Researcher: The target is the regulatory protein RecX from Cellvibrionaceae.

Target sequence: MNDPKATQPENFRDLYNKAIELLARREHSQAELREKLKRKFECTDADIAQVLARLVELGYQCDQRFAVAFTRERLYRGLGERRIIQELKFKGINASIGEAILAEQAQGDFAAEILIERTWRKKFKAIPQDQKERAKQYRFLQYRGFGGDDISRLFERLKCMPDDDW

Starting minibinder: DDDEIRRIIRRIKRIIMEIAYRAGNEKLLEIVKRILNGDDDDDYYYYYYEAYLRKLIFAILFLIYNARQ

This is the structural model for those sequences.
């Protein structure tokens, strides 16, 4: 960014208004807002901290609400817990918070065994017929964030299913 | 029913736009338009009316803040 960076003391209003615009679309973590505001404006870390502190005080921004919403959306997309934890870390949410949220949300339709099978069925049409295909399907599910135990259990379940259940 | 809720949302949007227009500031009006009509395909939807309600709430909060400045 090469624009003039004139208004350090007056950046609060501009930063605040942009943050409100972003938050109107969806929840954001503090780290995500910080990154977007720094990309948009020439401002100091202190300027951003002031805005974020105000947004937290007003209840407009909350890392916990962000993490809950983010995790729910990623589970809906069919991502596994390992990838969701990693993505939350990139958003500034530590692993312990992500693990607690997953413990509560990864139930019912989002239980690991149901989610991995649904994700597999969207991508693949048949159980793996040889070790080469098995490795391909395994790598895909691993990339989606599923653990090896869940993947192995899925393949065992698929071997035991009648073809018309497909 | 869903049609009634949509009509209420549109009415509230019109009121917010009128308030923003009467403020007489084209930059604020443009920002309010972006808040109310923002693209939802980016990341985040579990509930259709929650997204609309969030946009209405934050447009109101935006106008309140900028009226005080």
């Amino acid at each position: 960014m090469n624009d003039p960076k004139a208004t350090q003391p007056e950046n609060f209003r501009d930063l605040y208004n942009k943050a409100i615009e972003l938050l109107a679309r969806r929840e954001h973590s503090q780290a995500e807002l910080r990154e977007k505001l720094k990309r948009k404006f020439e401002c100091t870390d202190a300027d951003i901290a002031q805005v974020l502190a105000r947004l937290v005080e007003l209840g407009y921004q909350c890392d916990q609400r962000f993490a809950v919403a983010f995790t729910r959306e990623r589970l809906y997309r069919g991502l596994g817990e390992r990838r969701i934890i990693q993505e939350l870390k990139f958003k500034g949410i530590n692993a312990s918070i992500g693990e607690a949220i997953l413990a509560e949300q990864a139930q019912g339709d989002f239980a690991a065994e149901i989610l991995i099978e649904r994700t597999w069925r969207k991508k693949f049409k048949a159980i793996p017929q040889d070790q080469k295909e098995r490795a391909k399907q395994y790598r895909f599910l691993q990339y989606r964030g599923f653990g090896g135990d869940d993947i192995s259990r899925l393949f065992e379940r698929l071997k035991c299913m009648p073809d018309d259940d497909w | 029913d869903d049609d009634e809720i949509r009509r209420i949302i549109r009415r509230i949007k019109r009121i917010i736009m009128e308030i923003a227009y009467r403020a007489g500031n084209e930059k604020l009006l443009e920002i309010v338009k972006r808040i109310l009509n923002g693209d939802d395909d980016d990341d985040y939807y579990y509930y259709y009316y929650e997204a609309y309600l969030r946009k209405l709430i934050f447009a109101i909060l935006f106008l309140i803040y900028n009226a005080r400045q």

Modeller: All structures and outcomes here are computed predictions, with no binding measurements behind them.

Researcher: The first mutant is D39V/Y65N. Loop residue D39 grazes target R25, and Y65, in helix 3, rests against target R13 and Y16. What happens?

Modeller: The prediction is essentially unchanged, so the starting design stays. N65 hydrogen-bonds to target Y60 and binder D40 gains a salt bridge with target R26, perhaps offsetting the lost ring packing.

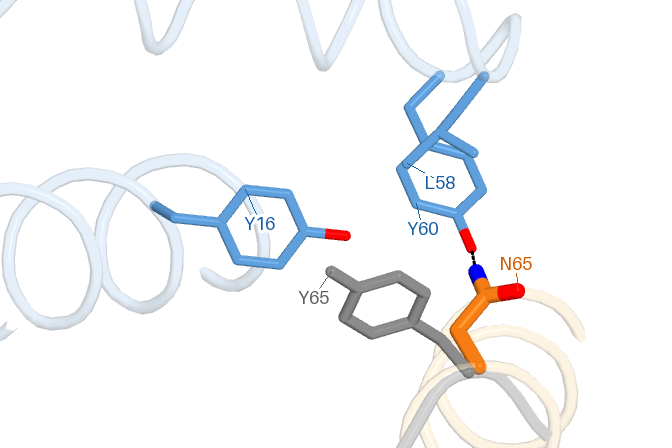
Y65N near target Y16 and Y60, with the old side chain gray, the new one orange and target residues blue. These views use one predicted model apiece and draw its polar contacts as dashes; the text follows the consensus of the predictions, so the two can differ.

Researcher: What about R54T/K55E/F62E in helix 3? R54 hydrogen-bonds to the target's L23 backbone, lies against A24 and R26, and forms a salt bridge with E27. K55 brushes target A24, and F62 meets target N17.

Modeller: This brings a large predicted loss, with no reliable binding pose. Threonine probably cannot reach arginine's partners, and the added negative charges may also hurt.

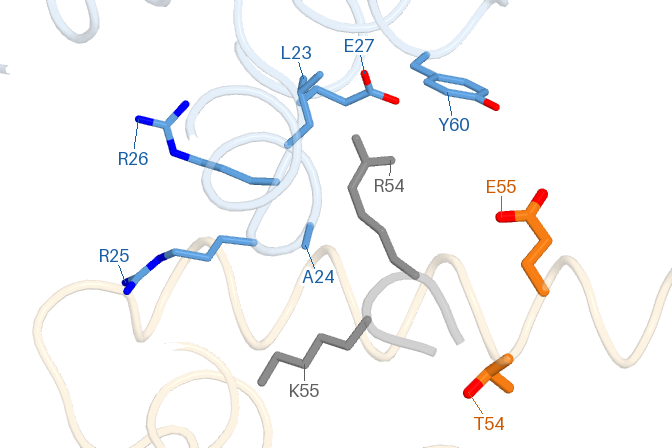
R54T/K55E beside target L23, A24 and E27.

Researcher: And R54L/F58Y/Q69E? Besides R54, this changes F58, which sits against target I20, L23, A24 and Y60, and the terminal Q69, touching target R13.

Modeller: It comes out far behind in the prediction, and its placement is uncertain. Leucine can make neither of R54's polar bonds, a plausible cause, though no replacement is isolated.

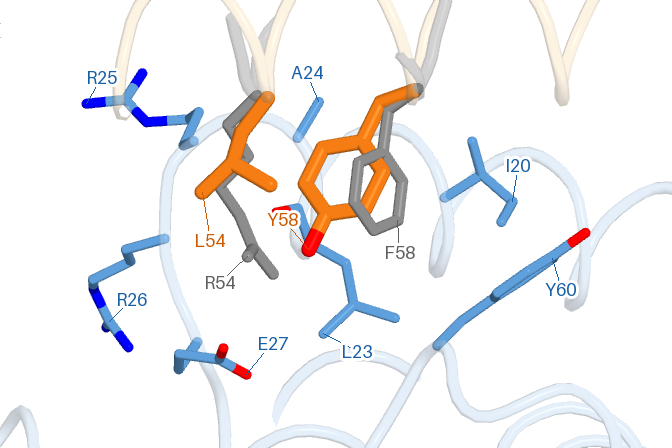
R54L/F58Y near target I20, L23, E27 and Y60.

Researcher: How does I57Y fare? In helix 3, I57 has no consistent target contact.

Modeller: It is predicted to bind better and becomes the best design so far. Y57 only skims target Y60, while binder D41 and Y45 pick up target R26, D41 through a salt bridge. The benefit may therefore be indirect.

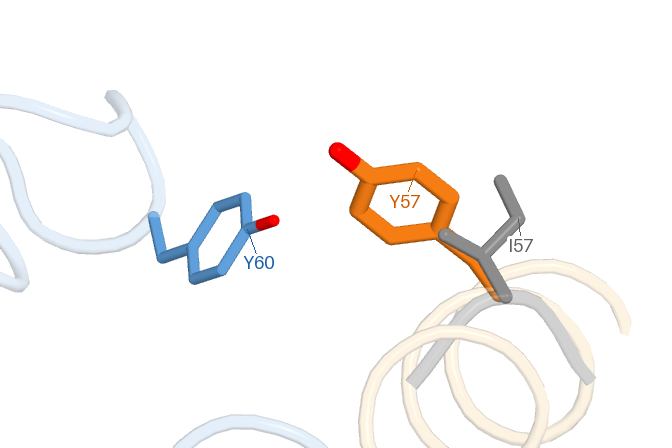
I57Y beside target Y60.

Researcher: Next is E50A/Y65F, both in helix 3. E50 forms a salt bridge with target R72, and Y65 leans on target Y16.

Modeller: Predicted binding is much worse, with no dependable pose. Losing the charge pair may matter, as may losing the tyrosine hydroxyl.

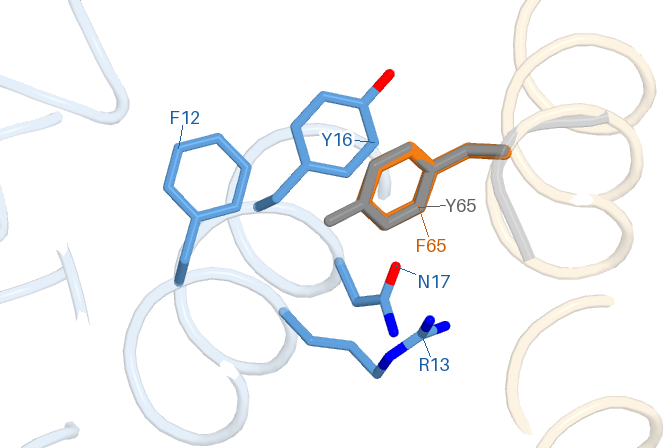
Y65F near target F12, R13 and Y16.

Researcher: What of Y45V/F58L/L61I? Loop residue Y45 touches target R26, F58 covers the patch around target L23, and L61 contacts target Y60.

Modeller: The predicted loss is large, and the binder finds no clear position. Two broad rings give way to smaller side chains, which may cover the surface poorly.

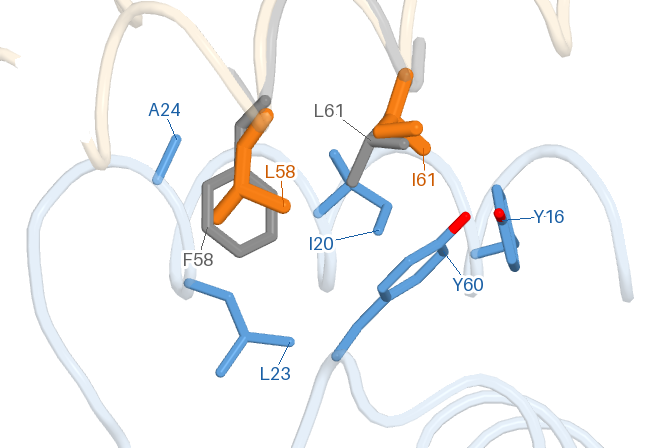
F58L/L61I near target I20, L23, A24 and Y60.

Researcher: And L28F/D43Q/N66L? L28, in helix 2, has no lasting target contact. Loop residue D43 pairs with target R26 and R74, near the like charges of E32 and E73. N66, in helix 3, hydrogen-bonds to target N17.

Modeller: It falls behind in the prediction, without a trustworthy pose. Glutamine lacks the charge for salt bridges and leucine's side chain cannot hydrogen-bond, so either could contribute.

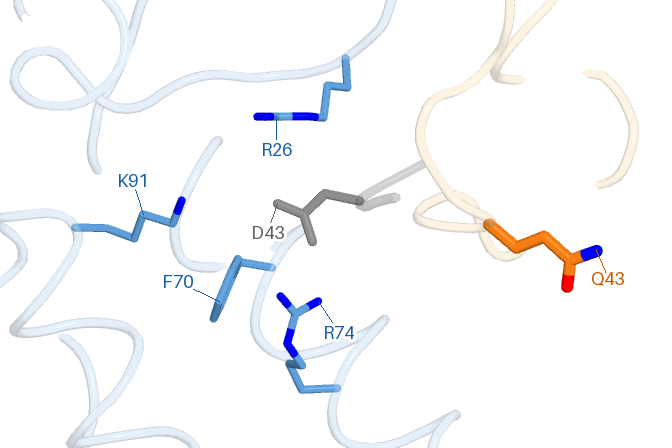
D43Q near target R26 and R74.

Researcher: What does D39P/Y45P do in the loop? D39 lightly touches target R25, and Y45 rests on target R26.

Modeller: It yields a predicted gain and is carried forward. The P39 backbone hydrogen-bonds to target R25. P45 has no steady contact, but binder Y44 now meets target F70 and E73, and binder Y46 meets target R26. Prolines restrict the backbone and may favor a useful loop shape.

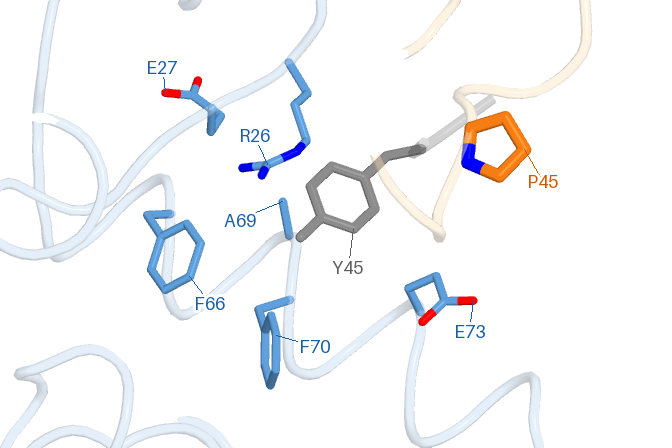
Y45P near target R26, F70 and E73.

Researcher: In the same loop, what about G38A/D40A/D42P? Only D40 touches the target, faintly, at R25.

Modeller: This comes out ahead in the prediction and is kept. A38 settles against target R25, the A40 backbone hydrogen-bonds to that arginine, and P42 grazes target R77. A less flexible loop may again help.

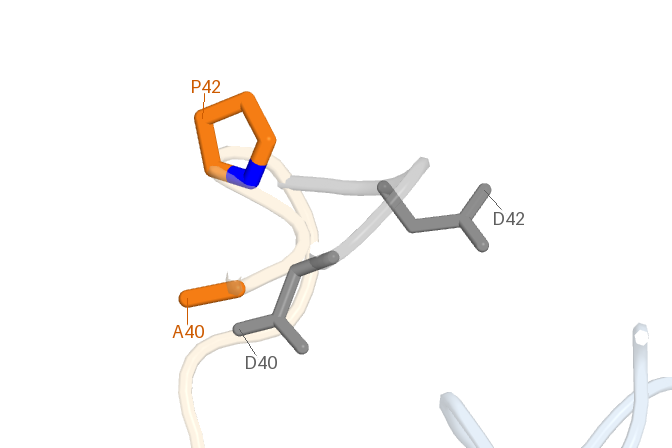
D40A/D42P, with no target residue close enough to be drawn.

Researcher: Now F58Y/L61A/F62L, in helix 3. F58 lies on target I20, L23, A24 and Y60, L61 on target Y60, and F62 on target N17 and I20.

Modeller: Predicted binding improves, making this the best design so far. Those contacts all persist, and Y58 adds a hydrogen bond to the target's Y60 backbone. Binder Y57 also packs against target Y60, and binder Y65 against target F12. The smaller neighbors may let the rings settle, which would help explain why F58Y fares differently here than alongside R54L/Q69E.

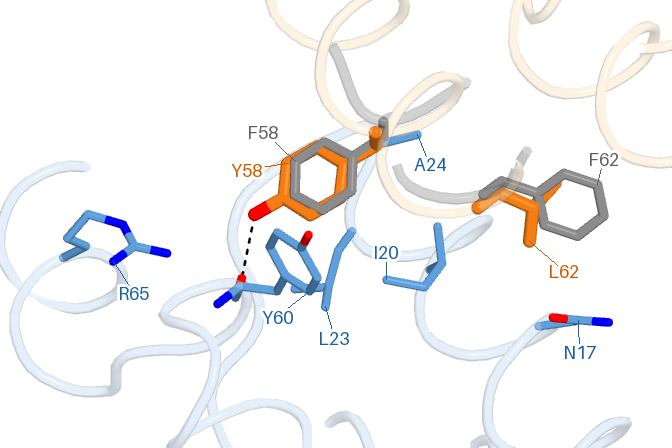
F58Y/F62L near target N17, I20, L23 and Y60.

Researcher: And D43E alone? D43 now only brushes target E73, R74 and R77.

Modeller: The prediction holds level, so it is not adopted. The longer glutamate also reaches target R26, but all its contacts remain slight.

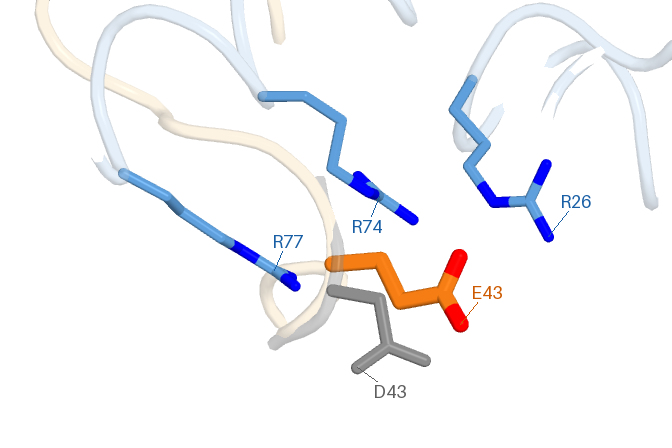
D43E near target R26, R74 and R77.

Researcher: What about I16V/D43E/Y47G? I16, in helix 1, makes no regular target contact, and D43 has those same faint ones. Loop residue Y47 packs against target R72 and Y76, hydrogen-bonding to the latter.

Modeller: The result is a predicted gain, and all three are kept. Y47's contacts vanish, but E43 forms salt bridges with target R26 and R74, despite nearby E32. Binder P45 gains target R72, and binder Y46 gains target A69 and R72. Since D43E alone is neutral, glycine may be letting the loop reposition.

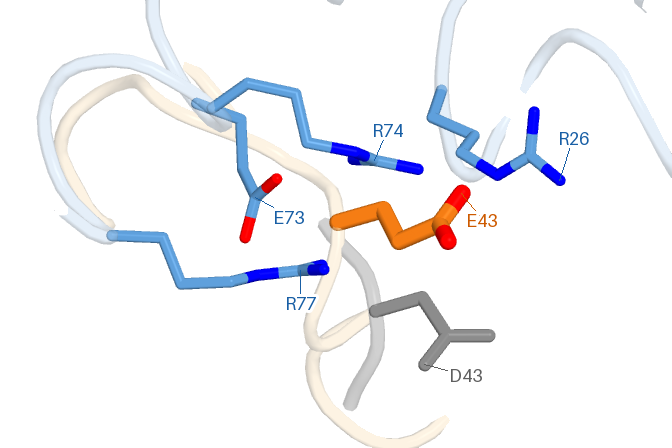
D43E near target R26, E73 and R74.

Researcher: How about Y58R/L62F/Y65M? Y58 has its packing and its bond to the target's Y60 backbone. L62 touches target N17 and I20, and Y65 touches target F12, R13 and Y16.

Modeller: It is predicted to bind far worse, with no convincing pose. Arginine puts a charge on a largely nonpolar patch, a likely cost, though two other contact residues change too.

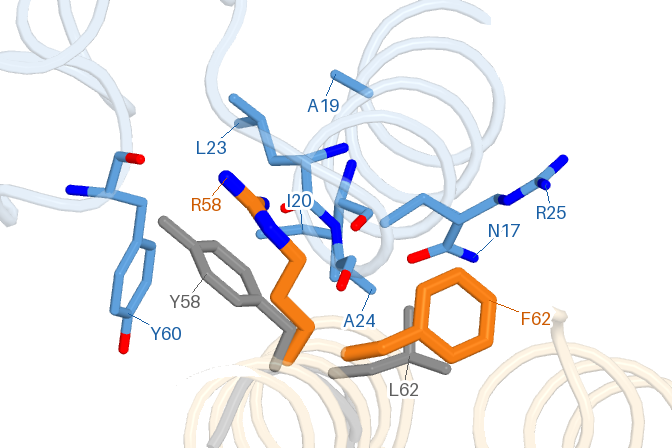
Y58R/L62F near target I20, L23 and Y60.

Researcher: And D2N/Y46E/Y58F? D2, in helix 1, has no stable target contact, Y46 lies against target A69 and R72, and Y58 still bonds to the target's Y60 backbone.

Modeller: That gives a predicted loss. F58 keeps the packing but, lacking a hydroxyl, drops the hydrogen bond. E46 holds no contact, binder P45 leaves target A69 and R72, and binder D41 loses a salt bridge with target R25. Both the helix and the loop may contribute.

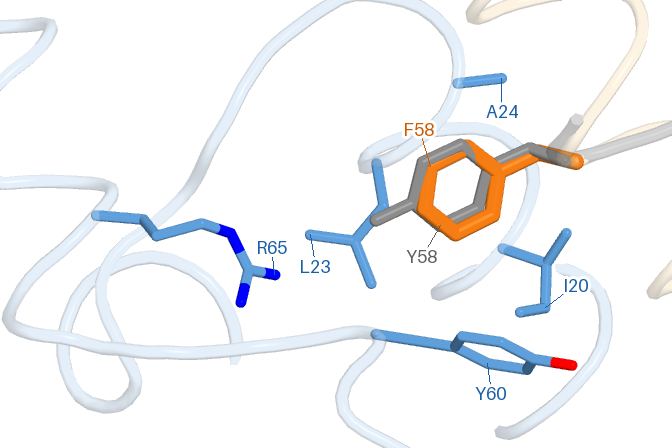
Y58F near target L23 and Y60.

Researcher: What happens with I35N/Y57M/Y65K? I35, in helix 2, contacts target E21 and A24, Y57 contacts target Y60, and Y65 contacts target F12, R13 and Y16.

Modeller: The prediction puts it far behind, with no settled pose. Three packing residues change together, and lysine may also be repelled by target R13.

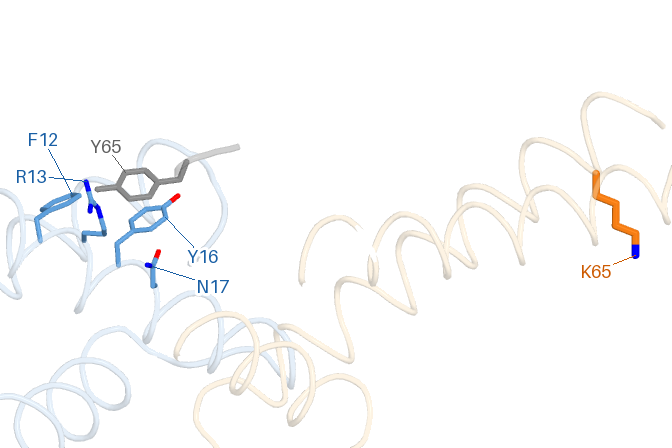
Y65K near target F12, R13 and Y16.

Researcher: And I31N/Y46E/R54K? I31, in helix 2, rests on target N17, and Y46 on target A69 and R72. R54 engages target L23, A24, R26 and E27.

Modeller: Here the predicted loss is large. K54 keeps the salt bridge with target E27 but loses the backbone bond and packing, suggesting that charge alone cannot replace arginine. N31 barely reaches target N17, and E46 again finds no partner.

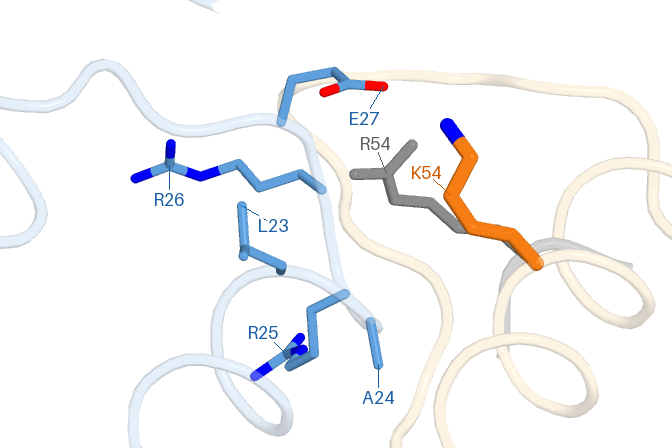
R54K near target L23, R26 and E27.

Researcher: Which design is best overall?

Modeller: The one completed by I16V/D43E/Y47G. It is predicted to bind far better than the start, with a confidently modelled interface.

Final sequence: DDDEIRRIIRRIKRIVMEIAYRAGNEKLLEIVKRILNAPADPEYPYGYYEAYLRKLYYAIALLIYNARQ

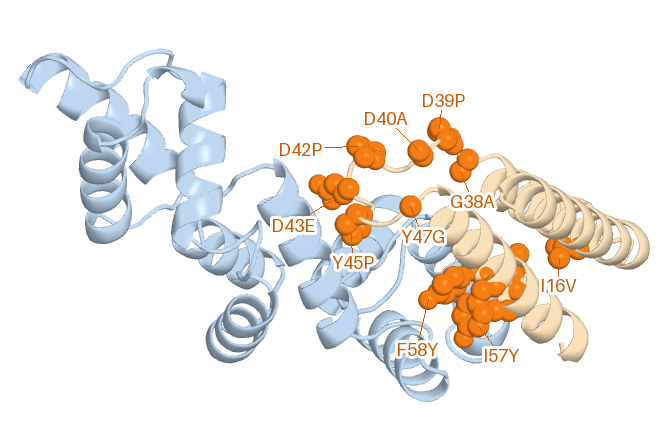
The final complex, with the target pale blue, the binder pale orange and side chains that differ from the start as orange spheres.

Researcher: What does this target want from a binder?

Modeller: The predictions favor arginine at binder position 54, reaching target E27 and the L23 backbone. They favor tyrosine at 58, covering target I20, L23 and A24 and bonding to the Y60 backbone, with tyrosines at 57 and 65 and smaller nonpolar residues at 61 and 62. Binder I31, I35 and N66 meet target N17, E21 and A24, while binder R34 pairs with target E21.

In the loop, they favor prolines at 39, 42 and 45, glycine at 47, a ring at 46, and acidic residues at 41 and 43 facing target R25, R26 and R74.

They argue against replacing binder R54, putting glutamate at 46, or removing the ring at 58. Most of these preferences are inferred from combined replacements, so individual contributions remain uncertain.